A binder for this site has to cover greasy leucine, methionine and phenylalanine side chains while accommodating the polar groups and charged arginines among them. The surface belongs to the alpha subunit of DNA-directed RNA polymerase from Blastopirellula. Every structure and effect described here is computed, with nothing measured at the bench.

The target sequence: MTRIPLNAAAQESESLMSKLEMSTAEIGLTVRTTNCLEERGIFTVRDLLNCTRADLLSISNFGEKTLEEVYASLESIGFYRKARQAMAV

The starting design, a 90-residue helical minibinder: SEAEFLARVKRMLAKMAAFLKRQKARVAAGKMPLRLFKVVEEILNNMAREIKAIVQNRKDGKITRAQYEQQILDHVEIVYYVMDFAERNQ

Here is the predicted structure of the unmutated complex.
């Protein structure tokens, strides 16, 4: 029986889809932070990536410390904040 | 200058459109899953709509220059997140 492995691009795409479908609880956010996000209908990494800083700060009981928690969790799974420098120059 | 910043915004919008065209071609070639492309497309289209609305709000005098530039940078941050993770499927 011959097994054909997935190519590297297909494997990476499936890994990215898996990360996008992770819940906010699965990426290490506190229960409090997860509850705040879920009350706004933000359940997954995909949902978070569709929210700006301003969108998140508009959530009740969601301040700068909570925002830093969210960004740190996103970075831990590979979503890095690099864009501000590209626009600043 | 604000004119130079607007020029960069227009280049970013063009870059986003070109990026989506390239990813669509990769879907057709079997190099990118349709599910992933649809997520990337939805986020980038939403960001483009909001960026255009921010530009219009600035032209209409509804927001200060500082608010305008900060709001744009907040959206561009998401654009680069999305483009970066989509490119990792190469």

Each mutant alters the binder and is compared with the running best, initially the starting design. Only improvements are carried forward.

The first mutation is Leu73 to Asp, in helix 3, where the leucine rests against target Met87. Predicted binding is essentially unchanged. The aspartate only grazes Met87, so this hydrophobic contact seems dispensable.

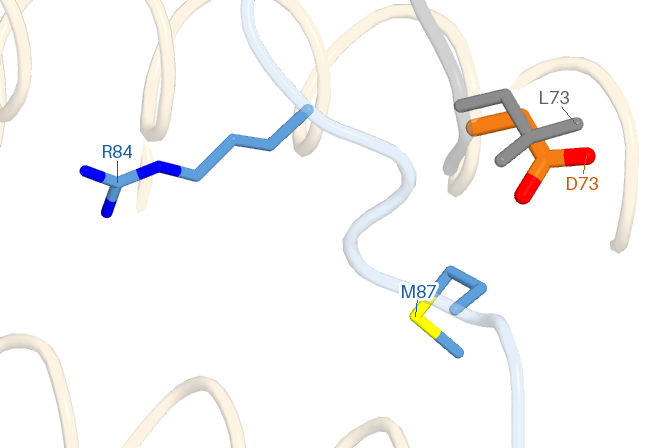
Leu73 to Asp, with the old side chain gray, the new one orange, and target Arg84 and Met87 blue. Each close-up shows one of several predicted models, with close polar atoms joined by dashes; a bond that most other predictions lack is treated as absent in the text.

Ile78 to Val trims a helix 3 side chain that touches target Cys51 and Thr52. This is predicted to strengthen binding greatly, and Val78 joins the running best. Valine keeps only the Thr52 contact. Elsewhere, binder Tyr80 replaces Phe5 and Val76 against target Met87, and binder Arg35 loses its salt bridge to target Glu21. The smaller residue may ease crowding, though the contacts alone don't explain the gain.

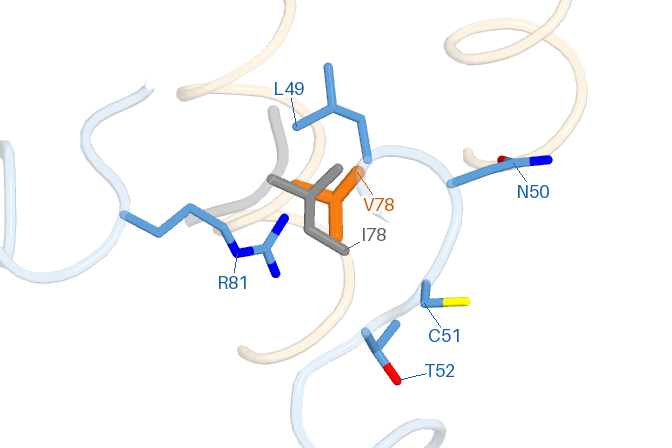
Ile78 to Val beside target Leu49, Cys51 and Thr52.

In helix 2, Leu36 lies against target Met17. Changing it to His is predicted to weaken binding. Histidine still reaches Met17, but binder Glu42 loses its salt bridge to target Arg46. A polar ring is probably a poorer partner for methionine.

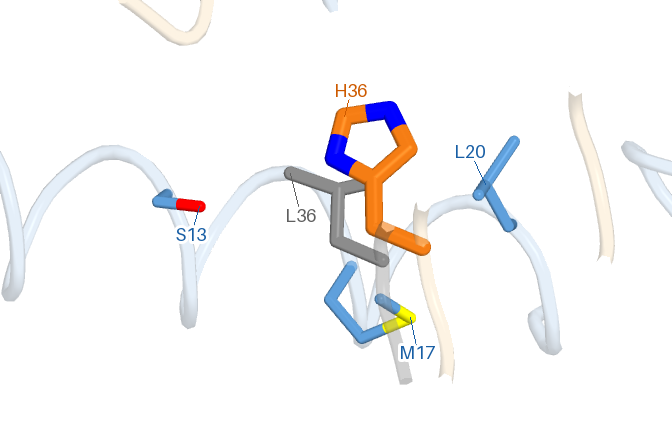
Leu36 to His with target Ser13, Met17 and Leu20.

Lys31 to Gln alters a loop residue with no consistent target contact. Modelled binding holds steady. Glutamine just brushes target Asn7 and Ala9, as befits a peripheral position.

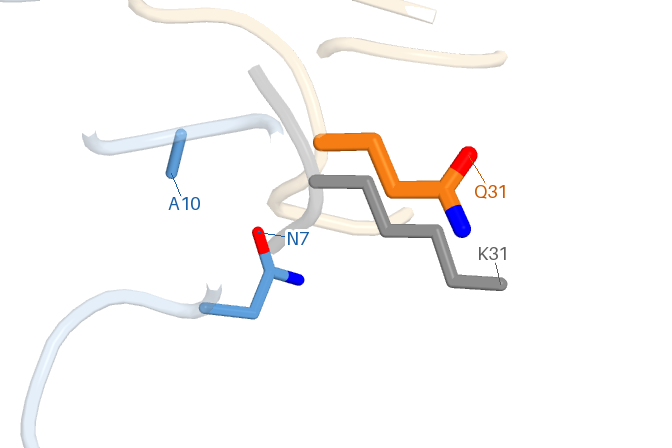
Lys31 to Gln near target Asn7 and Ala10.

Asn46 to Leu replaces a helix 2 amide that hydrogen bonds to target Asn50. The mutation is predicted to weaken binding sharply, and the binder can no longer be placed reliably. Leucine is similar in size but its side chain cannot hydrogen bond, which likely leaves the target's amide unsatisfied.

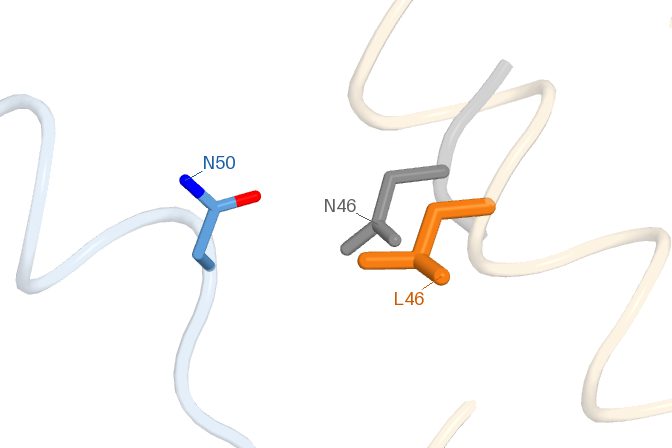
Asn46 to Leu opposite target Asn50.

The next mutant pairs Arg8 to Glu in helix 1 with Tyr80 to His in helix 3. The arginine touches target Val89 and hydrogen bonds to its backbone, while the tyrosine leans on target Met87. Together they make little predicted difference. Glu8 now meets Met87 and His80 hydrogen bonds to target Gln85, perhaps offsetting what is lost.

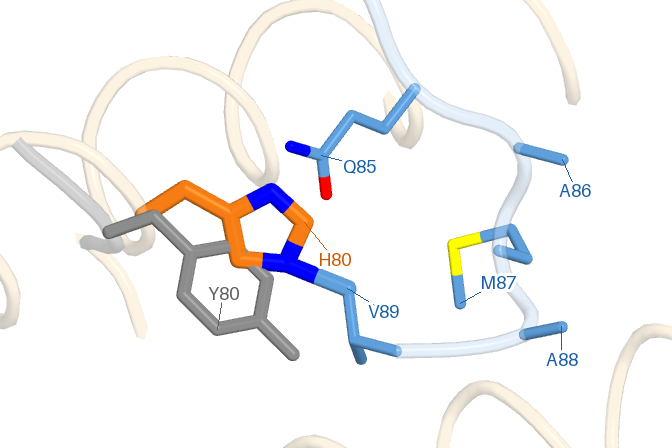
Tyr80 to His with target Gln85, Met87 and Val89.

His75 to Leu changes a helix 3 residue that sits against target Thr52. Binding is predicted to weaken severely, with no dependable arrangement of the complex. Histidine's flat shape or polarity may suit the threonine in a way leucine cannot match.

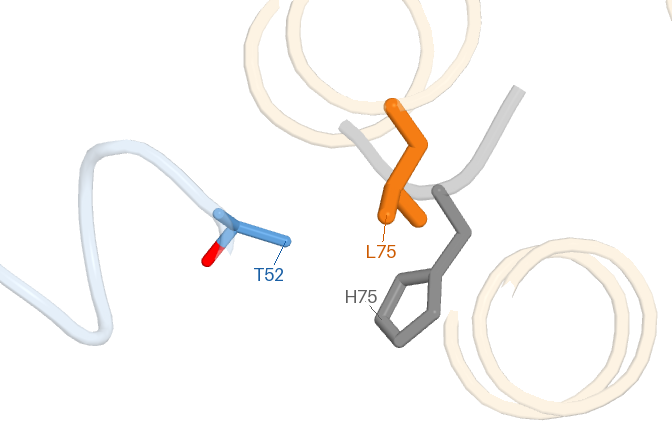
His75 to Leu beside target Thr52.

Arg35 to Tyr puts a ring where helix 2 meets target Met17. Computed binding stays about level. Tyrosine keeps that contact and hydrogen bonds to target Glu21, suggesting that either residue can supply a nonpolar body with a polar tip.

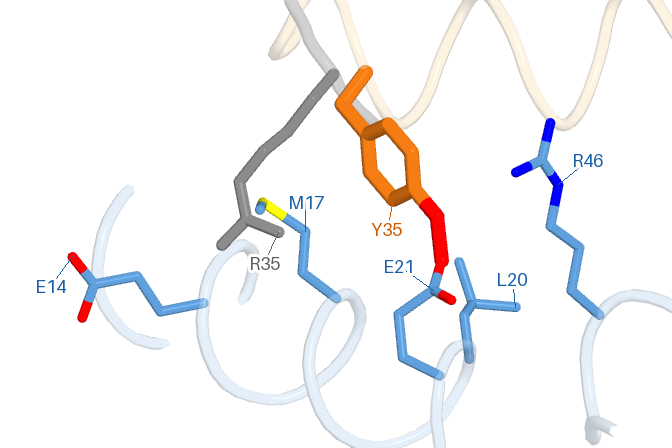
Arg35 to Tyr near target Met17, Leu20 and Glu21.

Ile43 to Lys in helix 2 comes with Tyr80 to Phe, at positions touching target Asn50 and Met87 respectively. The pair is predicted to weaken binding greatly, leaving no trustworthy structure to inspect. Burying lysine's charge is a plausible cause, although this mutant cannot separate the two changes.

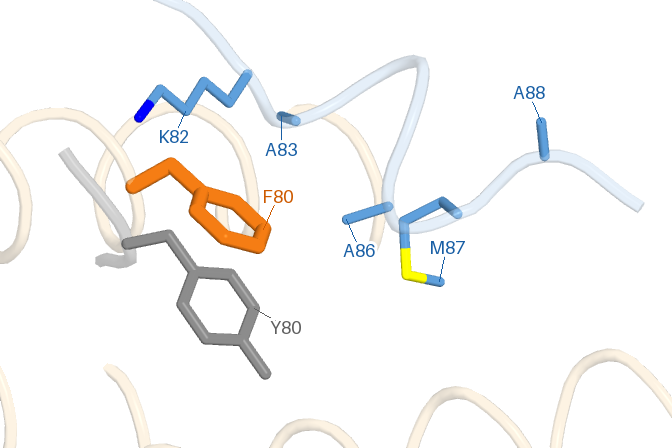
Tyr80 to Phe with target Ala83, Ala86 and Met87.

Another pair is Asn46 to Thr, at the hydrogen bond to target Asn50, and Asn89 to Ala, where the binder's tail touches target Glu12, Ser13 and Leu16. The prediction is weaker binding. Ala89 keeps Leu16 and makes a backbone hydrogen bond to Ser13, but Thr46 hardly reaches Asn50. Losing that hydrogen bond may outweigh new polar contacts elsewhere, which would fit the Leu46 result.

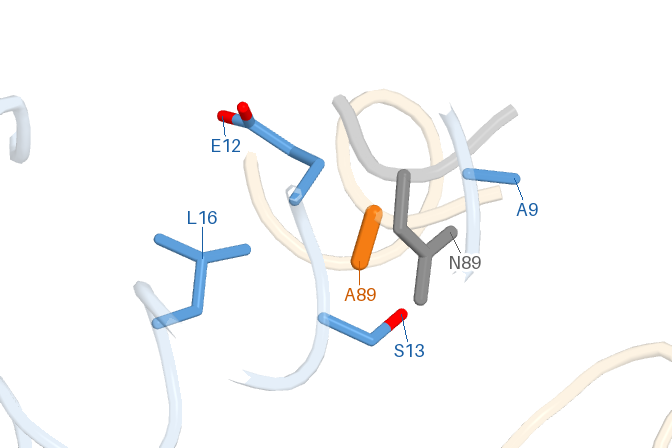
Asn89 to Ala near target Glu12, Ser13 and Leu16.

In helix 3, His75 to Asn and Glu77 to Tyr alter one residue resting on target Thr52 and another skimming target Arg53 and Arg81. They are predicted to weaken binding drastically, and the binder's placement becomes uncertain. Losing the histidine ring, removing a negative charge near arginines, or adding tyrosine's bulk could each contribute.

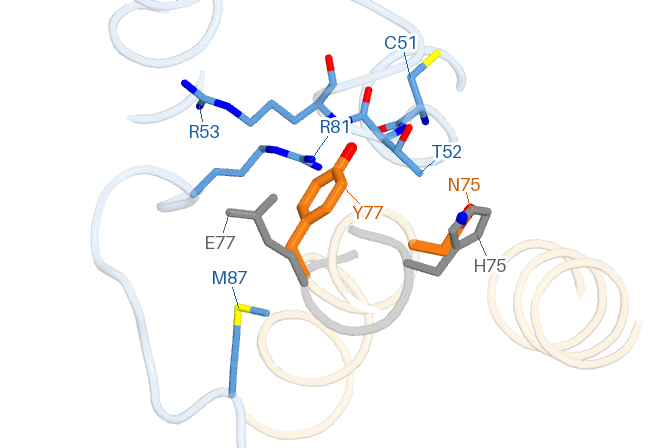
His75 to Asn and Glu77 to Tyr, overlaid on the running best's pose, with target Thr52, Arg53 and Arg81.

Lys31 to Thr and Leu36 to Asn revisit the free loop position and the leucine against target Met17. This combination is expected to weaken binding. Thr31 finds no steady partner, and Asn36 still touches Met17. As with histidine, polarity at position 36 is the likelier culprit.

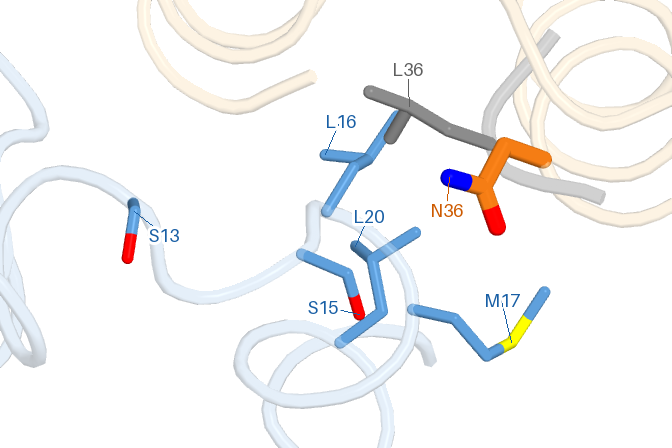
Leu36 to Asn among target Leu16, Met17 and Leu20.

Pro33 to Ser changes a loop residue lying on target Ser13, while Met47 to His changes a helix 2 residue in glancing contact with target Asn50. Together they are predicted to strengthen binding substantially, and both enter the running best. Ser33's backbone hydrogen bonds to Ser13, and His47 settles against Asn50 while hydrogen bonding to the backbone of target Leu49. Binder Leu36 and Ile43 also gain contacts with target Leu16 and Leu49 respectively. The new hydrogen bonds may seat helix 2 better, but neither mutation can take sole credit.

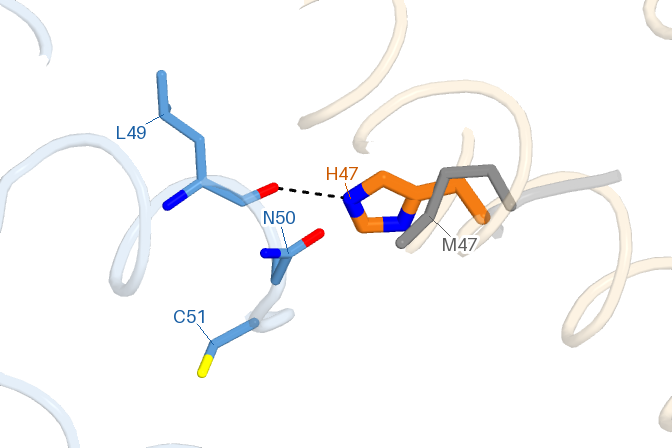
Met47 to His beside target Leu49, Asn50 and Cys51.

Tyr81 to Glu puts an acid in helix 3 where the ring lies against the target's Arg81. Predicted binding scarcely moves. Glutamate forms a salt bridge with that arginine and touches target Leu49, Phe79 and Tyr80, but binder Glu77 loses its bridge to target Arg53. The changes may simply cancel.

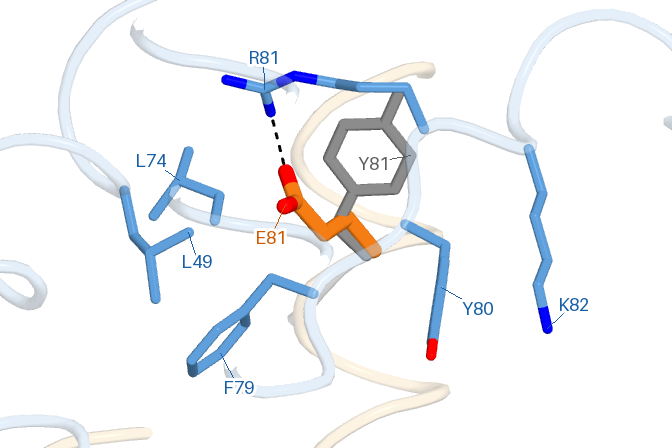
Tyr81 to Glu with target Leu49, Phe79, Tyr80 and Arg81.

Lys15 to Leu, at a helix 1 position with no regular partner, accompanies Asp74 to Glu, where helix 3 meets target Thr52. The two are predicted to weaken binding. Leu15 stays out of contact, while Glu74 keeps Thr52 and hydrogen bonds to the backbone of target Ala54. Losses elsewhere may matter more, as binder Val76 leaves target Met87 and binder Asp84 loses its salt bridge to target Lys82.

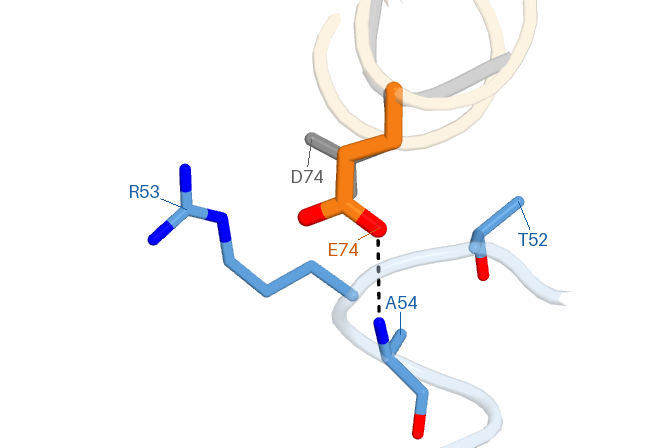
Asp74 to Glu near target Thr52, Arg53 and Ala54.

Phe85 to Gly removes a helix 3 ring nestled among target Leu16, Leu20 and Phe79. Modelled binding weakens. Glycine makes only faint contact, probably leaving this hydrophobic patch uncovered, and its flexibility may also loosen the helix.

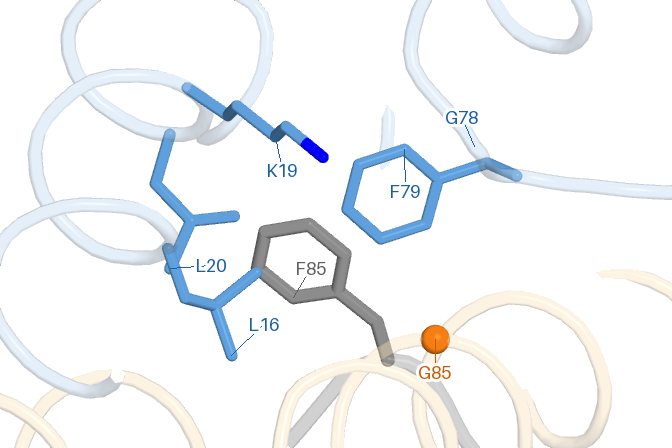
Phe85 to Gly among target Leu16, Leu20 and Phe79.

Tyr80 to Phe now appears alone, with the binder's tyrosine resting on target Gln85. Binding is predicted to stay much the same, although phenylalanine merely grazes target Ala83. This tolerance points to Lys43 as the trouble in the earlier pair, though the surrounding design has since changed.

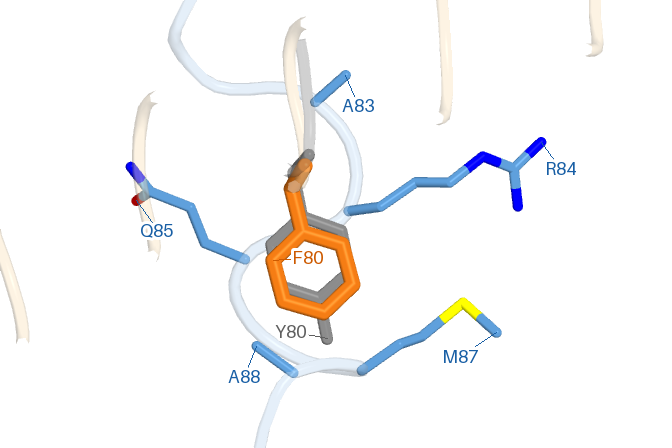
Tyr80 to Phe near target Ala83, Gln85 and Met87.

Tyr81 to Ile swaps the ring against target Arg81 for a branched hydrocarbon. It is predicted to strengthen binding and is kept. Isoleucine retains that contact and adds target Phe79. Glutamate reaches Phe79 too, without benefit, so the gain plausibly comes from offering it a compact, nonpolar neighbor.

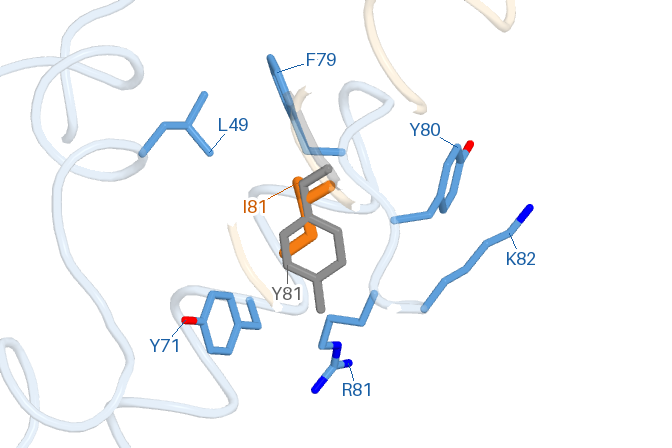
Tyr81 to Ile with target Leu49, Phe79 and Arg81.

The best design overall combines Pro33 to Ser, Met47 to His, Ile78 to Val and Tyr81 to Ile. It has a confidently modelled interface and is predicted to bind far more strongly than the start.

Its sequence: SEAEFLARVKRMLAKMAAFLKRQKARVAAGKMSLRLFKVVEEILNNHAREIKAIVQNRKDGKITRAQYEQQILDHVEVVYIVMDFAERNQ

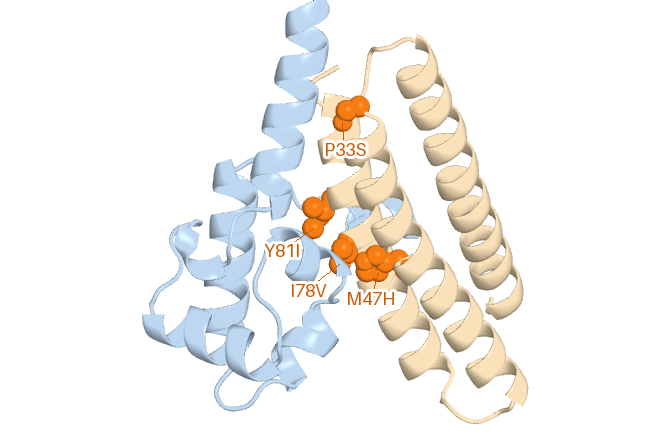
The final complex, with the target pale blue, the binder pale orange and side chains that differ from the start as orange spheres.

For this target, the predictions favor an interface carried by helices 2 and 3. Its hydrophobic parts call for nonpolar side chains of suitable size: binder Leu36 against target Leu16 and Met17, the large Phe85 over target Leu16, Leu20 and Phe79, and the compact Val78 and Ile81 beside target Leu49 and Phe79 respectively.

Around target Asn50 and Thr52, they favor polar partners, with binder Asn46 keeping its hydrogen bond and His75 its ring. Binder His47 and the loop's Ser33, tested only together, add hydrogen bonds. Binder positions 31, 35, 73 and 80 look more forgiving. The changes to avoid are polar residues at 36, leucine at 46 or 75, stripping the side chain from 85, and probably lysine at 43.